Interviewer: The target is a rhodanese domain-containing protein from Gammaproteobacteria.

Target sequence: MKKFNLRHLLASAVIGGLLFSTSAYAGAPSPQTVQGATTVDAAHAKKLWQDGAVFLDTRKQADWDAGHIPEAIHADRKNHDVYNQAAIETQIPKSSAVVSYCNGEDCLRSSETAEDLVHWGYGKVYYFRDGFPAWKSAGNPLE

Starting minibinder: DEELEEQLEEIEELLENIEEQMEQLEEKMEKFEELMEELKEASGEDRERLKKMLQLMAPQIDRMARRLERMMKKLREDIEEYLEQQ

Modelled complex:
């Protein structure tokens, strides 16, 4: 689908195509899987955390300040000074197991970040789709 | 016993992860020390640039150290649990 899954194709193909080049519609669910990454639930995320996987919090500053997974790296995906290939690679070696998370199924940031990590050459990428709300609901540690 | 074998494999994997991350922390701390030595001789824009780099690295080092501490605590707990089943 070439569009944000909204609405379509309506107008001239050129105009319609341009209007739908991005499909980030508010409330649209994130994908169930990301090619090259392993989708994990809160229980599996907790095990990865205990085993030393690096958690990458893609959320905005206000969300981070309100609570986050302990020892996570905060990289607000919308802040290009902190979220870019060089900045991430400086903090996270390519050999690391990396878990991307956001605020759950309605947040595209974690899937987009998992895609980026795979494209950048990370070999152990985990997509924690249900994100921070599921981590918190499971009774897991918070910062 | 297959469950006990799995526990040993998980302990070995955690040990490998700890060793790898200890090396990563040592490399980061070594780089931090190098930049601190450069700061002693720096002035002007170079000094401000080095200060910003060190300010960004300090929380990274702290985070890496805290993660290692947590992993070593889990290692101790896993070993104790395994030994209690012997």
């Amino acid at each position: 689908m070439k569009k944000f899954n909204l609405r379509h194709l309506l107008a001239s193909a050129v105009i319609g195509g341009l209007l739908f080049s991005t499909s980030a519609y508010a409330g649209a669910p994130s994908p169930q899987t990301v090619q090259g990454a392993t989708t994990v639930d809160a229980a599996h995320a907790k095990k990865l955390w205990q085993d030393g996987a690096v958690f990458l919090d893609t959320r905005k500053q206000a969300d981070w300040d309100a609570g986050h997974i302990p020892e996570a790296i905060h990289a607000d995906r919308k802040n290009h000074d902190v979220y870019n290939q060089a900045a991430i690679e400086t903090q996270i070696p390519k050999s690391s197991a990396v878990v991307s998370y956001c605020n759950g199924e309605d947040c595209l940031r974690s899937s987009e970040t998992a895609e980026d990590l795979v494209h950048w050459g990370y070999g152990k990428v985990y997509y924690f789709r249900d994100g921070f709300p599921a981590w918190k609901s499971a009774g897991n540690p918070l910062e | 016993d297959e469950e006990l074998e799995e526990q040993l494999e998980e302990i070995e994997e955690l040990l490998e992860n700890i060793e790898e991350q200890m090396e990563q922390l040592e490399e980061k701390m070594e780089k931090f020390e190098e930049l601190m030595e450069e700061l002693k001789e720096a002035s002007g824009e170079d000094r401000e640039r080095l200060k910003k780099m060190l300010q960004l690295m300090a929380p990274q080092i702290d985070r890496m150290a805290r993660r290692l501490e947590r992993m070593m605590k889990k290692l101790r707990e896993d070993i104790e649990e395994y030994l209690e089943q012997q």

Designer: All the structures and effects discussed here come from computer predictions, not measurements.

Interviewer: What happens when the binder takes Glu20 to Pro, Arg70 to Glu and Lys74 to Gln?

Designer: It ranks far lower than the start, our baseline, with no reliable pose. Arg70 normally lies against target Trp49, hydrogen-bonds to its backbone and forms a salt bridge with target Glu71. Glutamate could repel that acid, while proline could distort the first helix.

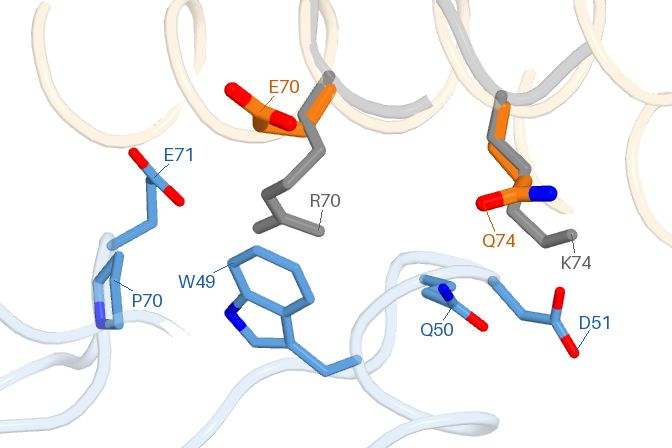
Arg70 to Glu and Lys74 to Gln on the baseline pose near target Trp49, Gln50 and Glu71, with old side chains gray, new ones orange and target residues blue. The close-ups each come from a single predicted structure, whose polar contacts are dashed; a bond that most other predictions lack is treated as absent in the text.

Interviewer: And Arg67 to Met with Arg70 to Ile?

Designer: The pair is predicted to weaken binding greatly. Both new side chains touch target Trp49, but the arginines' hydrogen bonds to the target backbone disappear, as does the Arg70 salt bridge. Nonpolar contact seems a poor substitute.

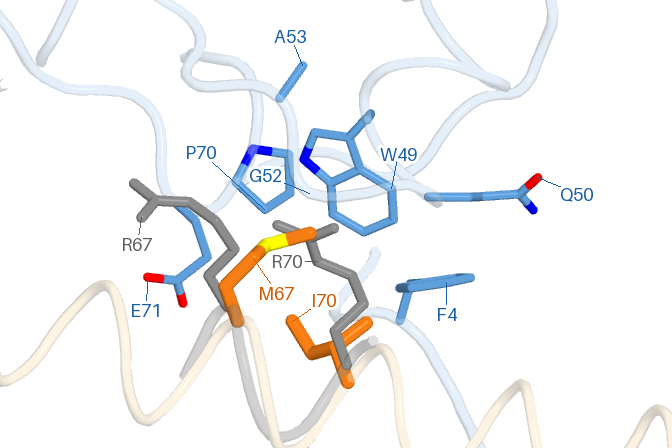
Arg67 to Met and Arg70 to Ile near target Trp49, Gly52 and Glu71.

Interviewer: How about Glu20 to Lys and Lys74 to Arg?

Designer: That ranks lower. Position 20 trades a hydrogen bond with target Ser95 for a positive charge near target Lys124. Arg74 gains a hydrogen bond to target Gln50 but approaches target Lys47, so repulsion may act at both sites.

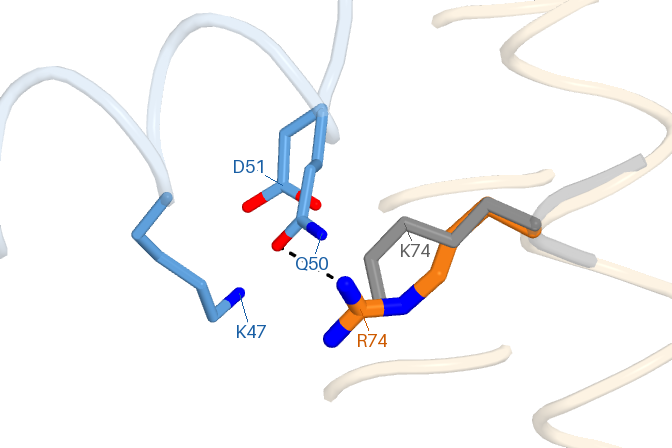
Lys74 to Arg near target Lys47 and Gln50.

Interviewer: What about Glu20 to Ile with Lys74 to Glu?

Designer: Together they are predicted to be harmful. Isoleucine cannot keep the bond to target Ser95, and Glu74 only grazes target Gln50, where lysine rested. The binder's Leu14 and Asn17 also lose hold of target Asp51.

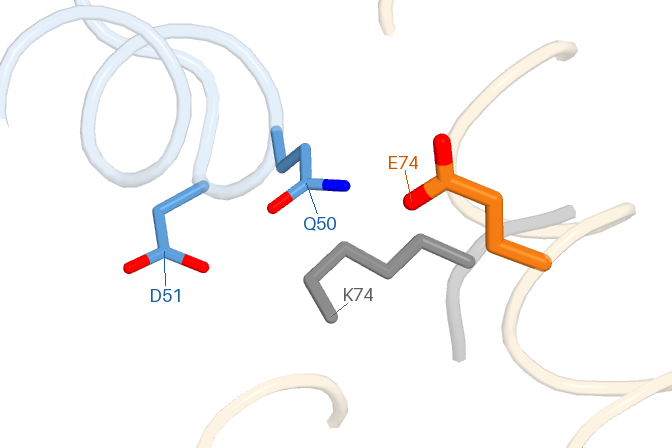
Lys74 to Glu near target Gln50 and Asp51.

Interviewer: Next, Gln24 to Val and Arg66 to Lys?

Designer: The design ranks lower. Valine preserves the contact with target Pro93, but lysine loses the salt bridges to target Glu71 and Glu143. Arginine's longer reach and broader charged tip may be what spans both acids.

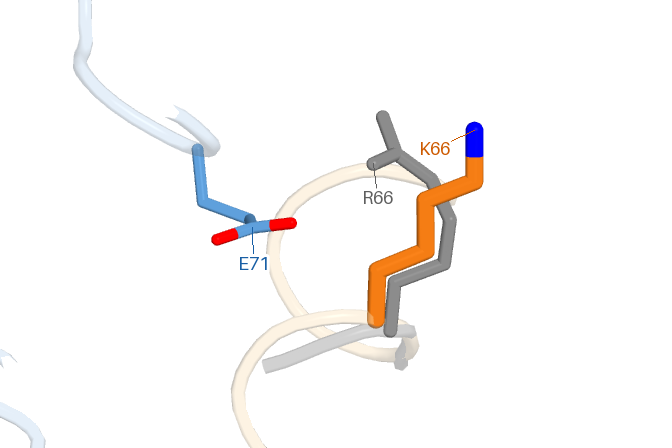
Arg66 to Lys beside target Glu71, with the old binder overlaid on the new pose.

Interviewer: Suppose we take Glu20 to Tyr, Gln24 to His and Arg70 to Ser?

Designer: Predicted binding weakens sharply, and the binder's placement becomes uncertain. Serine is short and uncharged, so it is unlikely to do Arg70's work at target Trp49 and Glu71, though the other replacements may contribute.

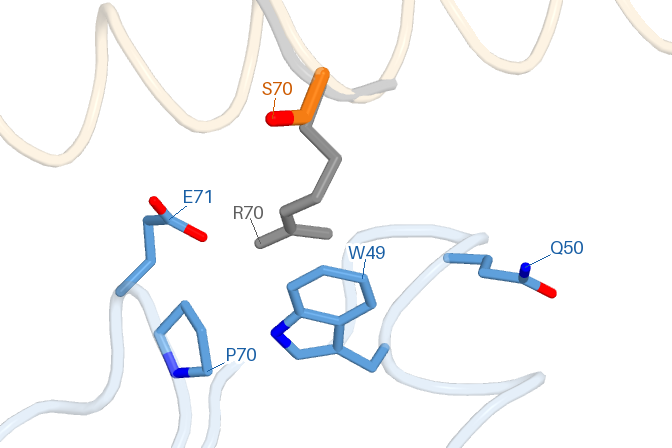
Arg70 to Ser on the baseline pose, near target Trp49 and Glu71.

Interviewer: And Glu20 to Lys, Gln24 to Gly and Arg63 to Tyr?

Designer: This ranks much lower. Lys20 again approaches target Lys124, and glycine gives up target Pro93 and may loosen the helix. Tyr63 still touches target Glu71 but loses Arg63's contact with target Ile73 and hydrogen bond to target Gln91.

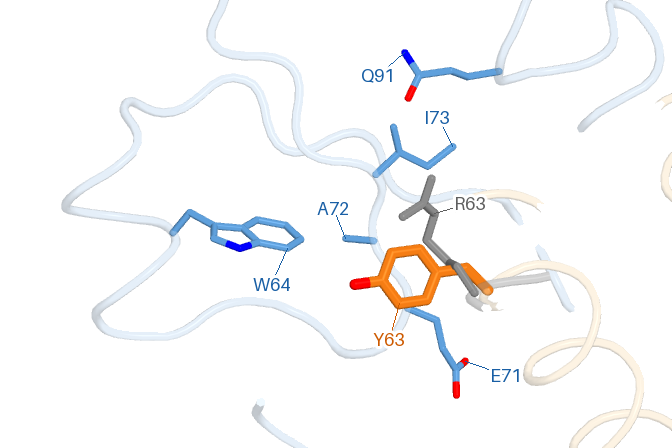
Arg63 to Tyr near target Glu71, Ile73 and Gln91.

Interviewer: What comes of Leu56 to Met and Lys74 to Tyr?

Designer: The pair is predicted to be helpful and becomes the baseline. Lys74 touched only target Gln50, whereas tyrosine also rests against target Trp49. Position 56 makes no lasting contact before or after, so the broad aromatic ring is the likelier cause, although neither replacement appears alone.

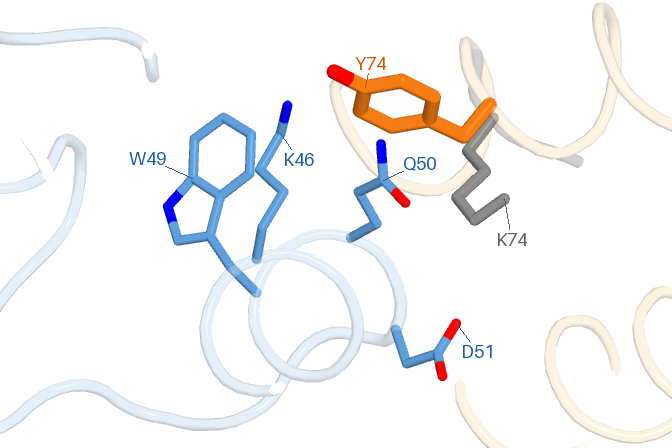
Lys74 to Tyr near target Trp49 and Gln50.

Interviewer: From there, Asn17 to Val, Gln21 to Ala and Lys28 to Arg?

Designer: They rank far lower, without a dependable pose. The original residues hydrogen-bond to the target backbone at Asp51, Gly52 and Thr90, respectively. Valine and alanine side chains cannot make such bonds, which may unseat the first helix.

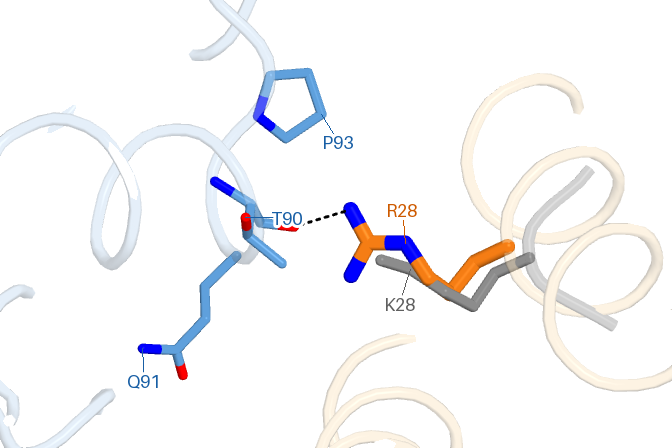
Lys28 to Arg near target Thr90, Gln91 and Pro93.

Interviewer: What about Leu14 to Trp, Gln24 to Phe and Arg67 to Asp?

Designer: These are predicted to be very harmful, and no clear pose emerges. The large rings might crowd target Asp51 and Pro93, where the old residues rested. Aspartate replaces Arg67's contact on target Gly52 with a short acid in an already acidic neighborhood.

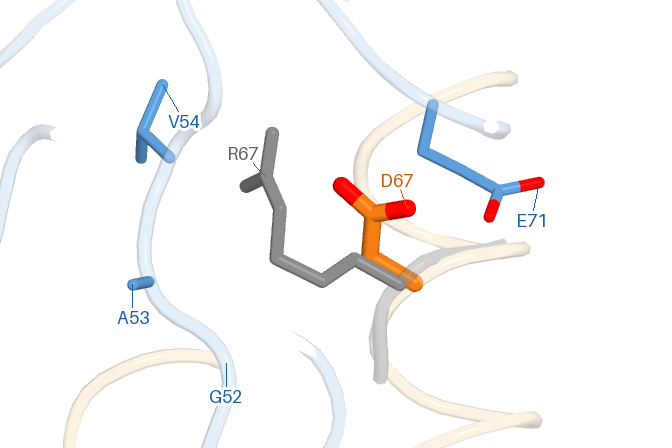
Arg67 to Asp on the baseline pose, near target Gly52 and Glu71.

Interviewer: How do Asp1 to Ser and Arg63 to Ile fare?

Designer: They are predicted to be harmless, with no real gain, so the baseline stays. Position 1 has no stable target contact either way. Ile63 keeps touching target Glu71 while losing target Ile73 and Gln91, suggesting those two contacts are dispensable.

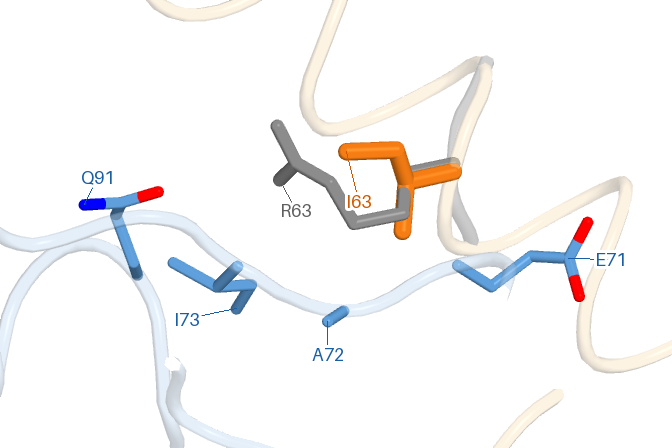
Arg63 to Ile near target Glu71, Ile73 and Gln91.

Interviewer: And Asn17 to Leu with Gln24 to Asp?

Designer: That is predicted to weaken binding. Leu17 touches target Asp51 but cannot hydrogen-bond to its backbone as asparagine did. The shorter Asp24 leaves target Pro93 and only brushes target Ser95, which also loses its bond to the binder's Glu20.

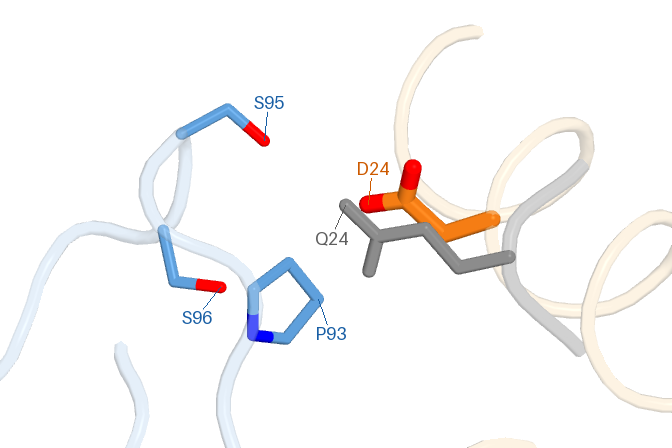
Gln24 to Asp near target Pro93 and Ser95.

Interviewer: Now Met57 to Ile, Gln60 to Asn and Arg63 to Ile?

Designer: The trio ranks higher and becomes the baseline. Ile57 rests on target Thr90, where methionine had no lasting contact. Asn60 keeps its contact with target Gln91 and adds a hydrogen bond to that residue's backbone. The binder's Met56 now settles against target Ala87, Thr90 and Gln91, while Ile63 again touches only target Glu71. A closer fit around target Thr90 and Gln91 is a plausible reason, but no single replacement can take the credit.

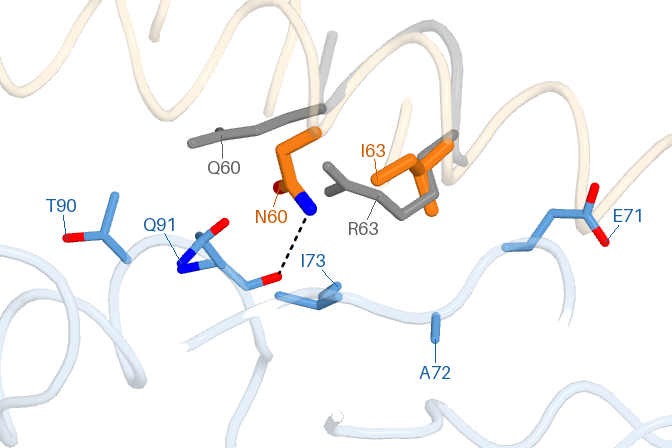
Arg63 to Ile and Gln60 to Asn near target Glu71, Thr90 and Gln91.

Interviewer: What does Asn60 to Ser with Arg70 to Val do?

Designer: It ranks far lower. Ser60 and Val70 still touch target Gln91 and Trp49, respectively, but both backbone hydrogen bonds vanish, along with the Arg70 salt bridge to target Glu71. Merely touching these residues appears insufficient.

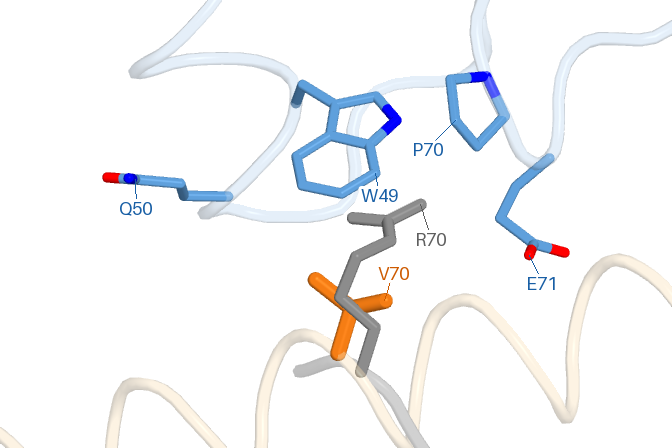
Arg70 to Val near target Trp49 and Glu71.

Interviewer: And Ile63 to Leu with Arg70 to Leu?

Designer: Binding is predicted to weaken greatly, with no trustworthy pose. The replacement at 63, beside target Glu71, is chemically mild. Suspicion falls more on Leu70, which offers neither arginine's charge nor its hydrogen bonding.

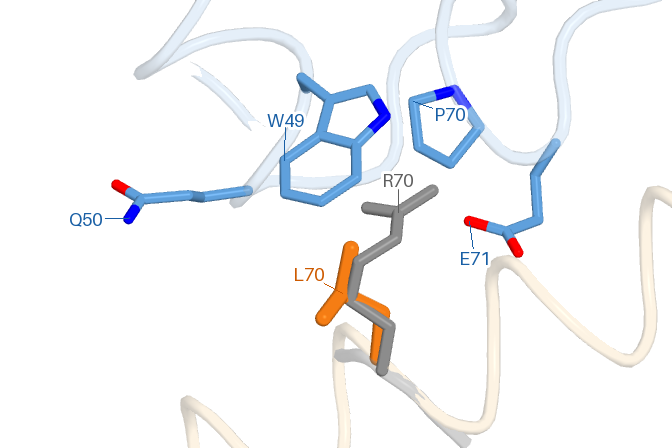
Arg70 to Leu on the baseline pose, near target Trp49 and Glu71.

Interviewer: How about Gln24 to His and Arg66 to Lys?

Designer: This ranks lower. Histidine preserves the contact with target Pro93 and the hydrogen bond to target Ser95 that Gln24 makes in this baseline. Lys66 touches target Glu71 but again loses both salt bridges, making it the likelier cause.

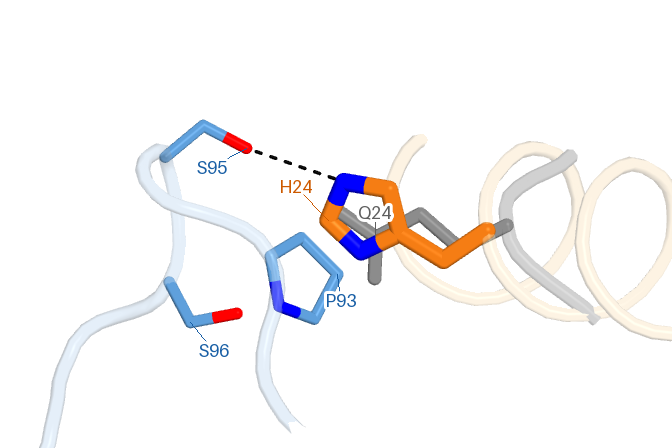
Gln24 to His near target Pro93 and Ser95.

Interviewer: What happens with Leu14 to Met, Met71 to Gln and Tyr74 to Leu?

Designer: The set is predicted to be very harmful. Met14 loses target Asp51, and Leu74 loses target Trp49 and Gln50. The binder's Gln71 trades contact with target Gly52 for a hydrogen bond to the backbone of target Asp51, apparently too little compensation.

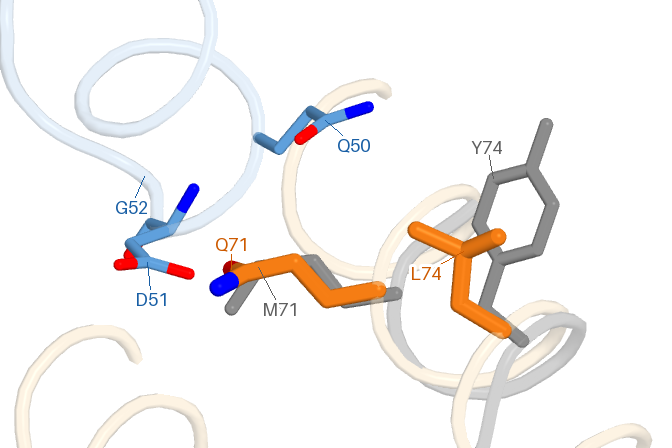
Met71 to Gln and Tyr74 to Leu near target Gln50, Asp51 and Gly52, with the old binder overlaid on the new pose.

Interviewer: And Leu14 to Tyr with Arg70 to Phe?

Designer: They rank much lower, and the pose is unresolved. Tyrosine may be too bulky against target Asp51. Phenylalanine could in principle lie against target Trp49, but it cannot supply Arg70's hydrogen bond or salt bridge.

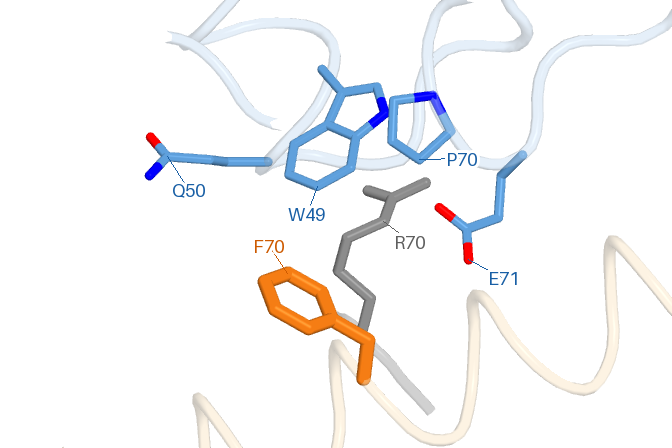
Arg70 to Phe on the baseline pose, near target Trp49 and Glu71.

Interviewer: Which design is best overall?

Designer: The one carrying Leu56 to Met, Met57 to Ile, Gln60 to Asn, Arg63 to Ile and Lys74 to Tyr. It ranks higher than the start, and its interface is confidently predicted.

Its sequence: DEELEEQLEEIEELLENIEEQMEQLEEKMEKFEELMEELKEASGEDRERLKKMLQMIAPNIDIMARRLERMMKYLREDIEEYLEQQ

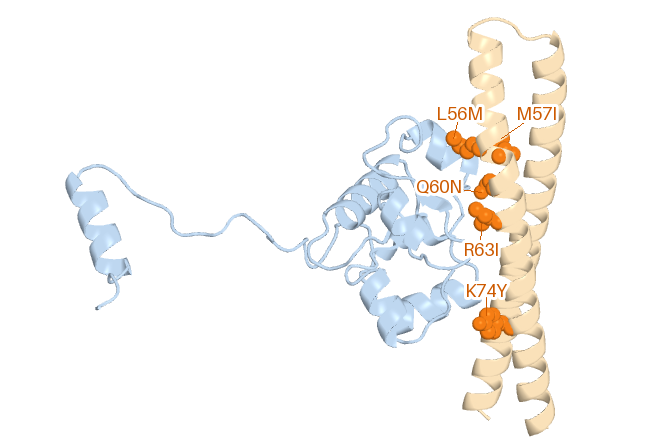
The final complex, with the target pale blue, the binder pale orange and side chains that differ from the start as orange spheres.

Interviewer: What does this target want from a binder?

Designer: On the second helix, the predictions favor Arg70 against target Trp49 and Glu71, Arg66 bridging target Glu71 and Glu143, and Arg67 beside target Gly52. They also favor an aromatic Tyr74 over target Trp49 and Gln50, and nonpolar Met56 and Ile57 with a hydrogen-bonding Asn60 around target Thr90 and Gln91. Position 63 tolerates isoleucine.

On the first helix, they favor Leu14 against target Asp51, polar Asn17, Gln21 and Lys28 reaching the target backbone, and Glu20 and Gln24 beside target Ser95.

They disfavor replacing Arg70, which ranks far lower in every round that tries it, as well as lysine at 20 or 66, large rings at 14, and trading backbone hydrogen bonds for nonpolar contact. Since the replacements all come in groups, each of these preferences remains an inference.